Changes to a minibinder against an Alicyclobacillus DUF1572 family protein

Target, the DUF1572 family protein: MGIRDEGMENLDEVVLSLHRDKMLDLEHRWVNALQQLNDDDLNWRPNDLSNSIANLVVHIAGNFRQRFVSGIGGEPDNRDRNEEFNTRQRFTKQELVNILTEHFAIVHRSMLSMTSQMLNQVYNIQGRDVSGLDVIFGVATHVSEHLGQVLFIAKLRLGEEYQIQVLPHERK

Starting binder, 66 residues: SPKEFVIDFFRSLDDRELARYASRIASKLRRGESLRNFTPEEILVLLAFMWFGDELFDFDGDDFDD

Predicted complex (target, then binder):
């Protein structure tokens, strides 16, 4: 069966639709986790080999800009990845939530404007050639992996006080 | 809907088809191949596995998340 030849000729539309929804759900889950924590929790590192939630927020923001503003958008790449993990800067909850929502907004706008041609196009990101499809899957996977780290830290800090929430698409 | 399309495709596969797709996907991922080199069917299987695994595989371990 030629899936790309059918009325759902838009495998690319399926991919985009599902990833648009996933990124919205991921943003809600990230924000829900951060809102339960205080500034100390958000800047806390479990040990010297581990990152704080604050580190992870700045890190995914850099990833989003590098992929969607620089790679796909064509703007200069000014990312300093190493600085995303420095331990000298302390963030407030409000600063982190703002960083998070502003950078998810970049992704949402980018994904709304993406076309099948852009998914199949090749971009140079970090000196590597990757397709728009690679970017979409990679960004969602990367953000989801770090959400796991965020949730783990949140549960370490709050224990039984951490409130599990149902994702919007699971509520029905 | 996009979700139903992916789930319906996945559920239409017999065990041999699924094993073939899974093997090809795993090999391509290990080599770092671009997803643009994946067939439409491989993309659909990948979507099902990555985003709908809990629903498709009846995991008992949804306690990690809100």
């Amino acid at each position: 069966m030629g899936i790309r030849d059918e009325g759902m000729e838009n495998l690319d539309e399926v991919v985009l639709s599902l990833h648009r929804d996933k990124m919205l759900d991921l943003e809600h889950r990230w924000v829900n986790a951060l809102q339960q924590l205080n500034d100390d929790d958000l800047n806390w590192r479990p040990n010297d080999l581990s990152n704080s939630i604050a580190n992870l927020v700045v890190h995914i923001a850099g990833n989003f800009r590098q992929r969607f503003v620089s790679g796909i958008g064509g703007e200069p790449d000014n990312r300093d990845r190493n600085e995303e993990f420095n331990t000298r800067q302390r963030f407030t909850k409000q600063e982190l939530v703002n960083i998070l929502t502003e950078h998810f907004a970049i992704v949402h706008r980018s994904m709304l404007s993406m076309t099948s041609q852009m998914l199949n196009q090749v971009y140079n990101i970090q000196g590597r050639d990757v397709s728009g499809l690679d970017v979409i899957f990679g960004v969602a996977t990367h953000v989801s992996e770090h959400l796991g780290q965020v949730l783990f830290i949140a549960k370490l800090r709050l224990g039984e006080e951490y409130q599990i929430q149902v994702l919007p698409h699971e509520r029905k | 809907s996009p979700k139903e399309f992916v789930i319906d495709f996945f559920r239409s596969l017999d065990d041999r088809e699924l094993a073939r797709y899974a093997s090809r996907i795993a090999s391509k991922l290990r080599r770092g191949e671009s997803l643009r080199n994946f067939t439409p069917e491989e993309i659909l299987v990948l979507l099902a596995f990555m985003w709908f695994g809990d629903e498709l595989f009846d995991f008992d371990g949804d306690d990690f998340d809100d």

The site was a largely helical surface of the target, with Leu11, Leu18, Leu133 and Phe137 forming a hydrophobic patch bordered by His19, Lys22, Ser131 and Asp134. The binder met it with its third helix, the loop before that helix, and Pro2 of its first helix, while its acidic tail reached target Arg29. Nothing here was made or tested: the structures and the effects on binding are all computed. Each variant was built on the best design so far, the incumbent, and compared with it.

1. Were the binder to take on E41Q, the predicted result would be essentially no change in binding. Glu41, in the binder's third helix, had no lasting contact with the target, and the neutral amide only grazed target Met8. Binder Phe9 and Glu17 picked up target Arg4, to no evident benefit. The starting design remained the incumbent.

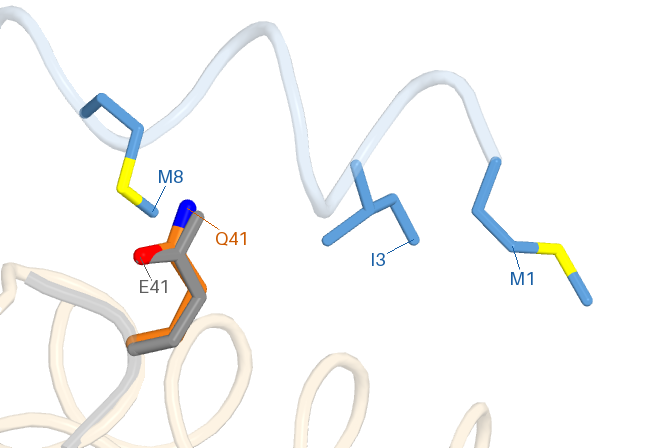
E41Q beside target Met1, Ile3 and Met8, with the old side chain in gray, the new one in orange and target residues in blue. Throughout, dashed lines are the polar contacts of just the one model drawn; the description keeps to bonds found in a majority of the models.

2. Bearing the D66L substitution, the binder was predicted to bind with about the same strength. The terminal Asp66 had formed a salt bridge with target Arg29 and rested against Gln165. Leucine did neither, though binder Phe64 moved against Arg29. An exposed ion pair competes with water and may have been worth little. The change was not kept.

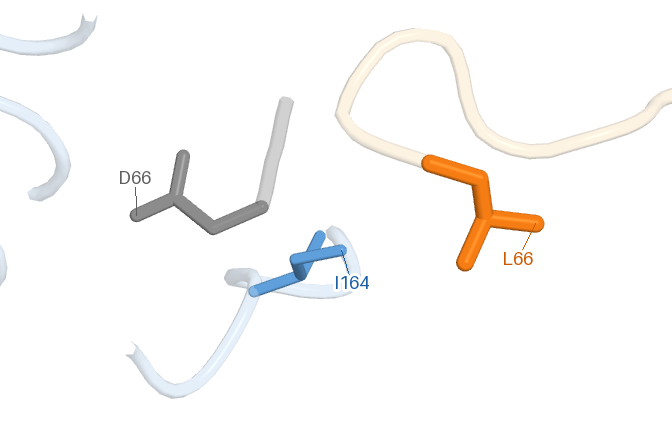
D66L near target Ile164, with the old binder laid onto the new pose.

3. With P40L/F64I in place, the binder appeared in the model to underperform the incumbent. Pro40, in the third helix, had only brushed target Leu11, whereas leucine lay against Gly7, Met8 and Leu11. In the tail, Ile64 grazed target Ile164 where phenylalanine had been free. The added contact does not explain the loss. Proline may have helped shape the start of the helix, but neither change was tested alone, and both were dropped.

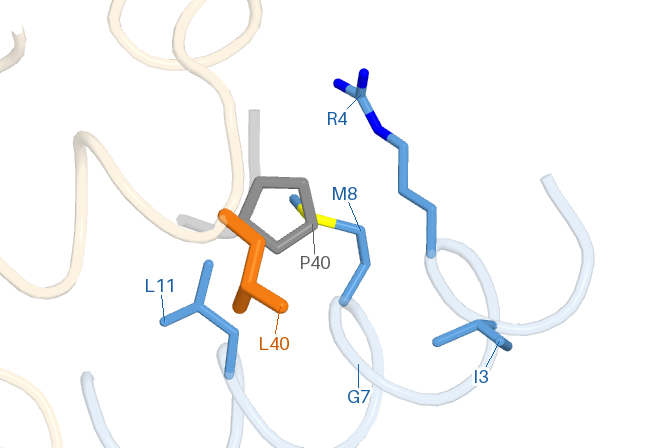
P40L with target Ile3, Arg4, Gly7, Met8 and Leu11.

4. Were the binder to adopt D63E, its computed binding would stay about level. The change lengthened an acidic side chain in the tail, and neither version engaged the target. Elsewhere, binder Arg36 gained a hydrogen bond to the backbone of target Asn120, without apparent advantage. The incumbent stood.

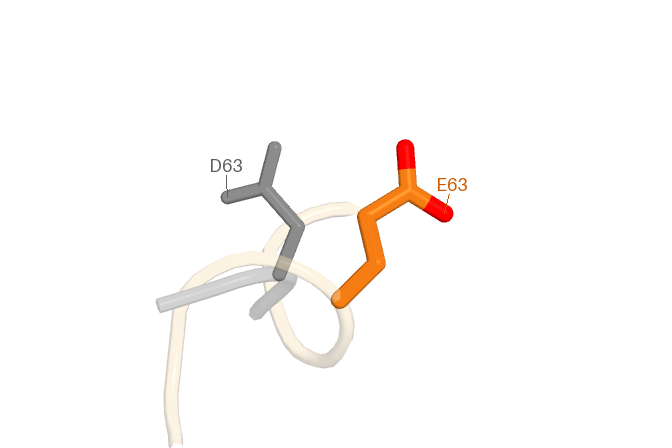
D63E, with no target residue close enough to be drawn.

5. Bearing L47F/M50W, the binder was expected to hold the target less strongly. Both positions lie on the binding face of the third helix. Leu47 had touched target Leu18 and Phe137; phenylalanine gave up Leu18 and added Val15, His19 and Leu133. Trp50 kept methionine's contact with target Phe137 and reached Thr141. Meanwhile binder Trp51 left His19 for Phe137, and binder Ser34 lost its hydrogen bond to Ser131. Two larger rings probably crowded an already occupied surface, and the pair was discarded.

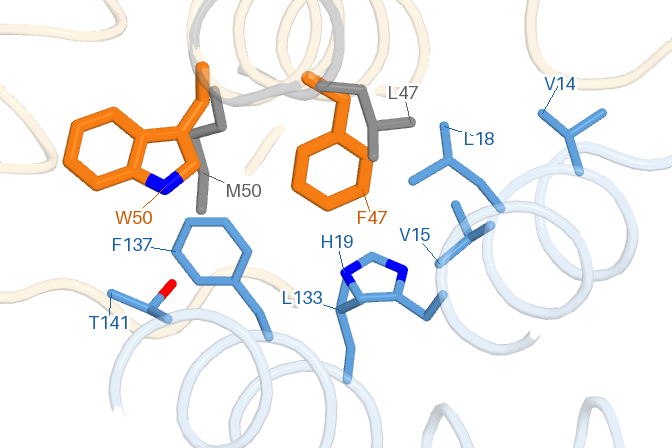
L47F/M50W among target Val15, Leu18, His19, Leu133, Phe137 and Thr141.

6. With K3F/S34A in place, the binder was predicted to roughly match the incumbent. In the first helix, Lys3 had skimmed target Leu18, and Phe3 met Lys172 instead. In the loop, alanine gave up serine's hydrogen bonds to target Ser131 and Asp134 and touched Asn120. The pose shifted: binder Leu35 lost its backbone bond to Asp134 and Pro2 left Ser17 and Leu18, while binder Leu29 reached Phe137 and the backbone of Glu33 bonded to Ser131. Gains and losses may have cancelled, and neither change was retained.

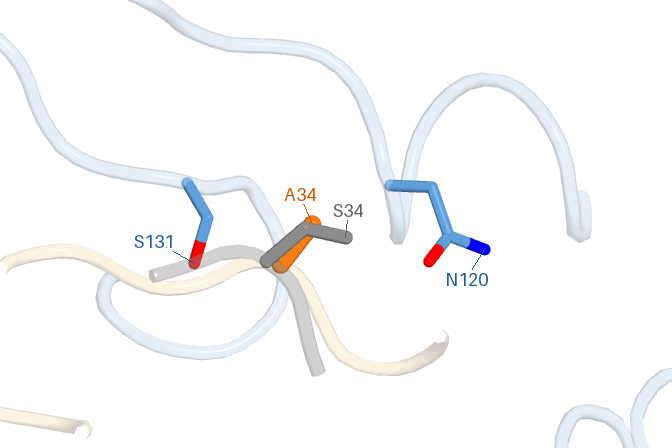
S34A near target Asn120 and Ser131, with the old binder laid onto the new pose.

7. Were the binder to carry D63G, no real change in binding would be expected. Glycine removed the charge and allowed the tail more freedom, but like aspartate it had no stable partner on the target. Together with the glutamate variant, this suggested that position 63 contributed little. The incumbent was unchanged.

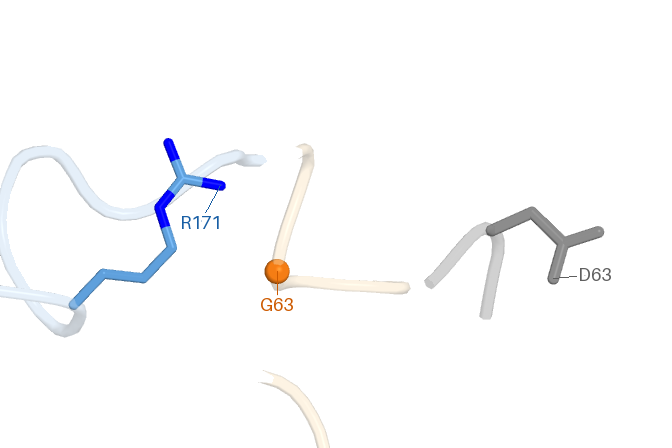
D63G near target Arg171, with the old binder laid onto the new pose.

8. Bearing I43L/L44I, the binder bound with much the same predicted strength. These third-helix neighbours both kept their contact with target Leu11. Leu43 also reached Leu133, while Ile44 and binder Phe9 reached Met8. Exchanging isomers preserves volume and hydrophobicity, which seemed to be enough for this patch. The pair was not carried forward.

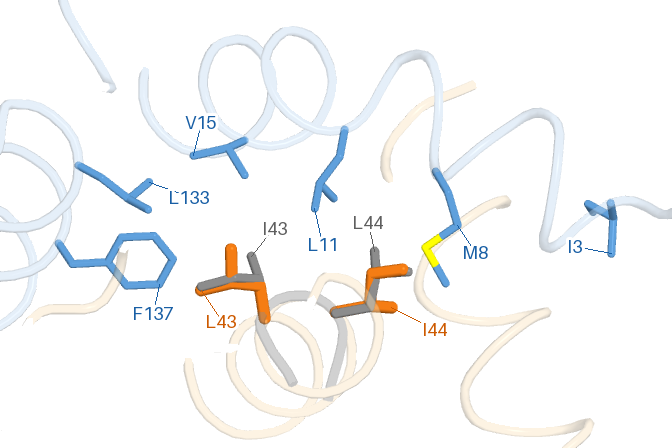
I43L/L44I with target Met8, Leu11, Val15, Leu133 and Phe137.

9. With R36L in place, the binder was predicted to outbind the incumbent. Arg36, in the loop before the third helix, had leaned on target Ser131. Leucine kept that contact and added Asn120 and Leu133, although binder Ser34 lost its hydrogen bond to Ser131. A compact aliphatic side chain probably suited this edge of the hydrophobic patch better than a long, charged one that is costly to take out of water. This variant became the incumbent.

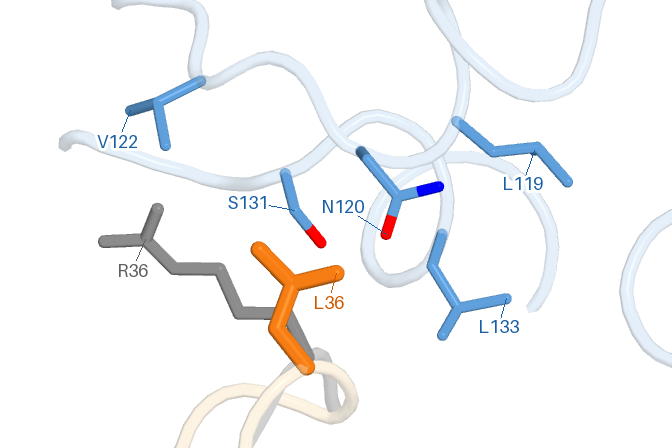
R36L among target Leu119, Asn120, Val122, Ser131 and Leu133.

10. Were the binder to take on E41L/G61Y, the predicted result would be a loss of binding. Glu41 had grazed target Ile3, and leucine found no regular partner. In the tail, Tyr61 brushed target Glu170 where glycine had made no contact. Binder Trp51 again moved from His19 to Phe137. Both changes put hydrophobic surface where little could cover it, though the contacts do not show which was responsible. Both were dropped.

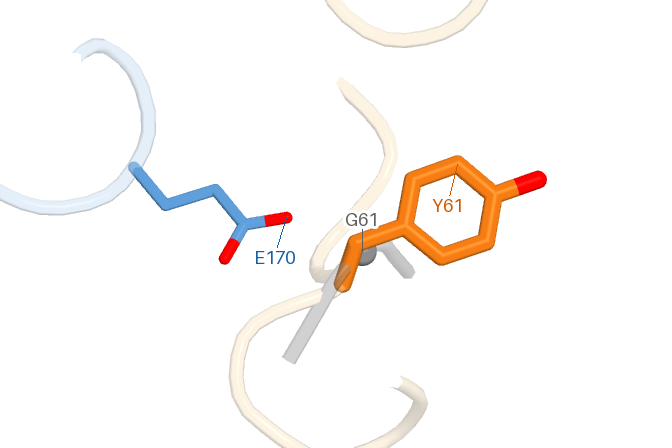
G61Y near target Glu170.

11. Bearing F38Q/P40H, the binder was predicted to bind far less strongly. The backbone of Phe38, in the loop, had hydrogen-bonded to target Arg4, and Gln38 lost touch with the target. Pro40 had by now settled against target Ile3, Arg4 and Leu11, of which histidine kept only Leu11. The pose shifted, binder Leu47 left Leu18, and Trp51 lost its bond to His19. Since glutamine can make the same backbone bond, the pair probably disturbed the shape of the turn into the third helix. The incumbent stood.

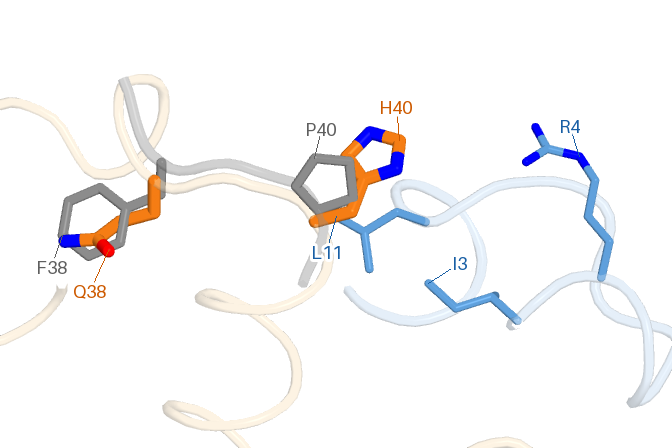
F38Q/P40H with target Ile3, Arg4 and Leu11.

12. With R31K/W51F in place, the binder appeared in the model to outbind the incumbent. Position 31, in the second helix, stayed clear of the target either way. Trp51, in the third helix, had hydrogen-bonded to target His19 and lain against His19, Lys22 and Ala140. Phenylalanine gave up the bond and sat against Leu18, His19 and Lys22. The smaller ring may have fitted better, making the hydrogen bond dispensable, although its effect was not separated from that of R31K. Both changes were carried forward.

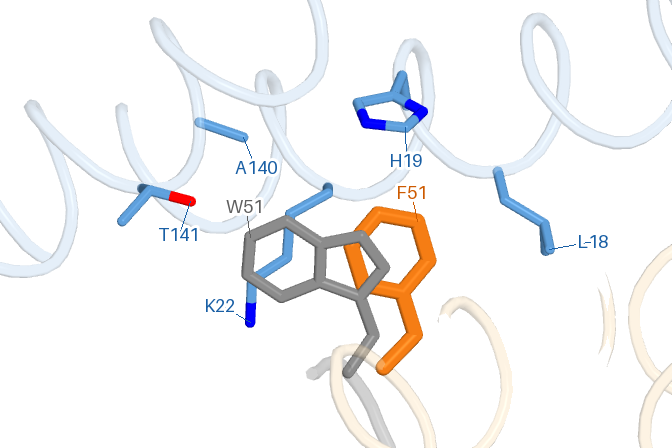
W51F among target Leu18, His19, Lys22, Ala140 and Thr141.

13. Were the binder to adopt G61P/D65F, its computed binding would be about the same. Neither glycine nor proline at 61 engaged the target, and Phe65 only skimmed target Leu151 where aspartate had been free. Stiffening the tail and adding a ring gave it no firm hold, so the pair was not kept.

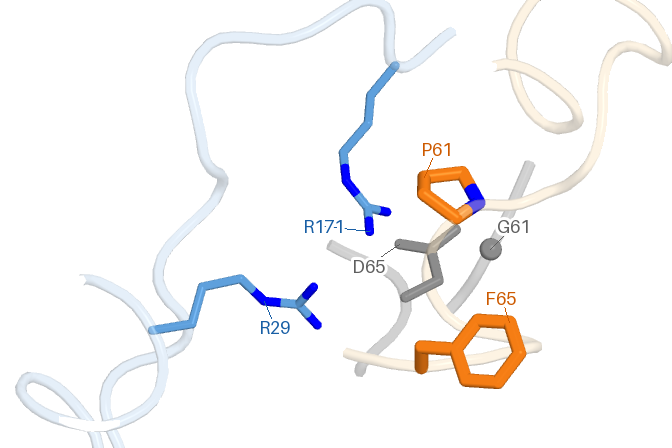
G61P/D65F near target Arg29 and Arg171, with the old binder laid onto the new pose.

14. Bearing L36F/D66N, the binder was expected to bind less strongly. In the loop, Leu36 had contacted target Asn120 and Ser131, and phenylalanine kept only Asn120. Asn66 lost aspartate's salt bridge and backbone hydrogen bond to target Arg29 and merely grazed Lys155 and Ile164, but binder Asp65 took over the salt bridge. As Asp66 had earlier been replaced without cost, a poorly fitting ring at 36 seemed the likelier cause, though it was not isolated. The incumbent remained.

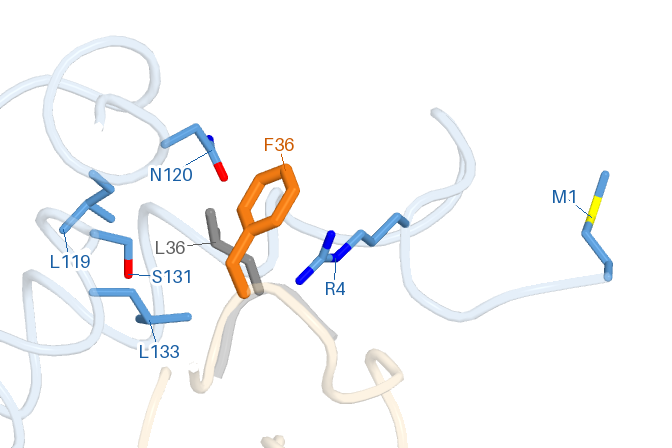
L36F with target Arg4, Leu119, Asn120, Ser131 and Leu133.

15. With L35W/D60Y in place, the binder was predicted to fall far short of the incumbent. In the loop, tryptophan kept leucine's contacts with target Leu133, Asp134 and Phe137, including the backbone hydrogen bond to Asp134. Tail position 60 stayed away from the target, and binder Asp66 gained a contact with Leu151. These contacts do not explain so large a loss; the indole may simply have been too bulky for its place. Both changes were discarded.

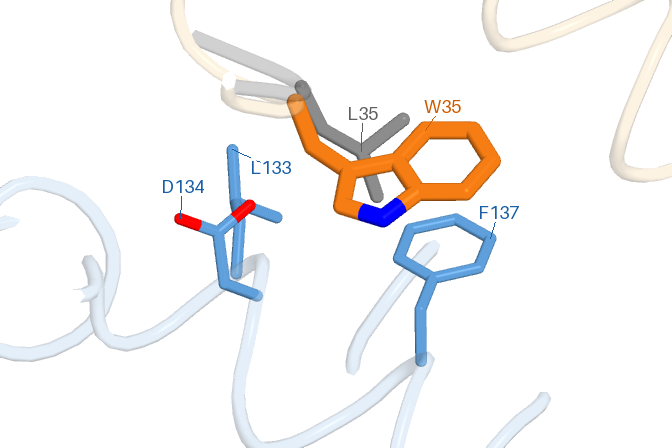
L35W against target Leu133, Asp134 and Phe137.

16. Were the binder to take on L44V/M50V, the predicted result would be an improvement in binding. Both third-helix side chains became smaller. Position 44 moved from target Leu11 to Met8, and Val50 kept methionine's contact with Phe137. The pose shifted and brought in more of the binder's first helix, with Phe5 against target Gly7 and Met8, and Val6 against Leu18. Trimming the third helix probably made room for this, though neither valine can be credited alone. This variant became the incumbent.

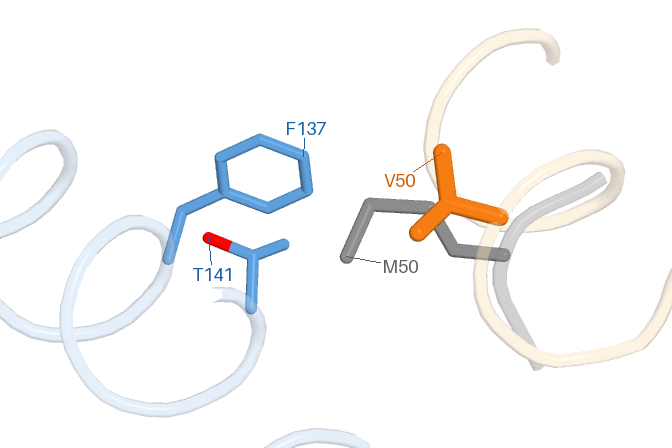
M50V beside target Phe137 and Thr141.

17. Bearing P40S/L56T, the binder had weaker predicted binding. Pro40 had rested on target Leu11, whereas serine only brushed Met8 and Leu11. Position 56, farther along the third helix, was off the interface in both forms. Binder Leu47 lost target Leu18 and His19, while Phe51 gained Phe137. As with the leucine and histidine variants, removing proline may have unsettled the helix, but a second change was again present. The pair was dropped.

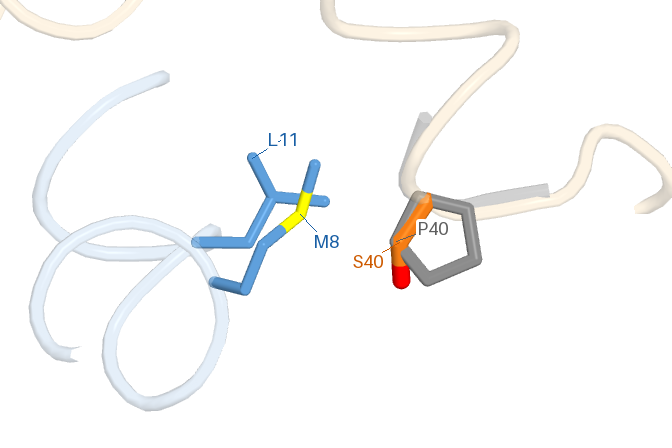
P40S near target Met8 and Leu11.

18. With I43L in place, the binder appeared in the model to match the incumbent. This third-helix position exchanged target Leu11 for Leu133, and binder Leu47 lost Val15 and His19. One hydrophobic partner apparently served about as well as the other, and isoleucine was retained.

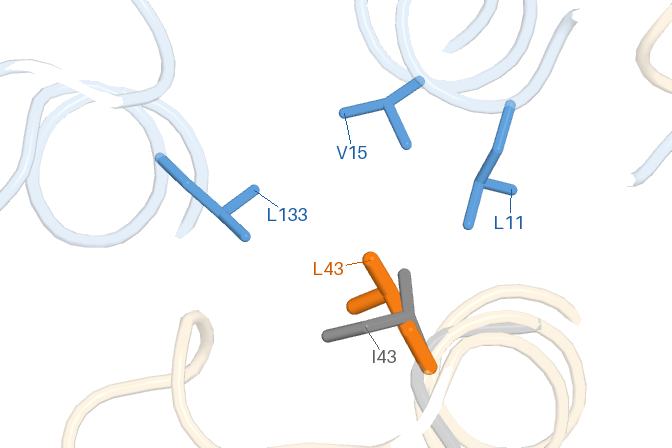
I43L among target Leu11, Val15 and Leu133.

19. Were the binder to carry E41Q/I43L, its predicted binding would be essentially unchanged. Gln41 lay against target Met8 as glutamate now did, suggesting that this contact did not need the charge. Leu43 again traded Leu11 for Leu133, while binder Pro40 gained Met8 and Leu47 lost His19. Each change had been neutral alone, and the pair was not kept.

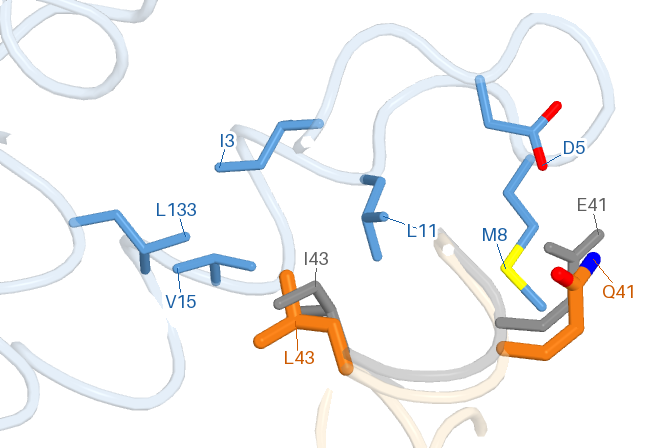
E41Q/I43L with target Ile3, Met8, Leu11, Val15 and Leu133.

The best design was variant 16, carrying R31K/R36L/L44V/M50V/W51F. Its predicted binding was far better than that of the starting design, and its interface was modelled with confidence.

Final binder: SPKEFVIDFFRSLDDRELARYASRIASKLRKGESLLNFTPEEIVVLLAFVFFGDELFDFDGDDFDD

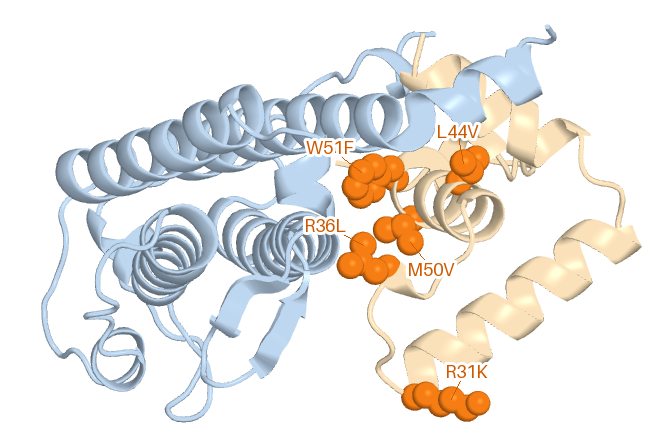
The final complex, with the target in pale blue, the binder in pale orange and the side chains that differ from the start as orange spheres.

For this target, the predictions favored a hydrophobic face built from side chains of moderate size. In the binder's third helix, that meant an aliphatic residue at 43, either isoleucine or leucine, and Leu46 and Leu47 against target Phe137, with Leu47 also spanning Val15, Leu18 and His19. It meant small valines at 44 and 50, against target Met8 and Phe137, and phenylalanines at 51 and 52 by Leu18. Binder Pro2, Phe5, Val6 and Phe9 extended this face along the target from Arg4 to Leu18, although they, like Leu46 and Phe52, were never varied.

In the loop, the predictions favored leucine at 35, against target Leu133 and Phe137 with its backbone bonded to Asp134, and leucine at 36, against Asn120, Ser131 and Leu133. The latter was the only change shown to improve predicted binding on its own. Polar side-chain bonds from binder Ser34, Trp51 and Asp66 all appeared expendable, and no change to the tail brought a gain.

The predictions argued against larger rings at binder positions 35, 36, 47 and 50, and against replacing Phe38 or Pro40, though each of those warnings rests on paired changes. Overall, they favored a close fit that let both binder helices settle onto the target over added bulk.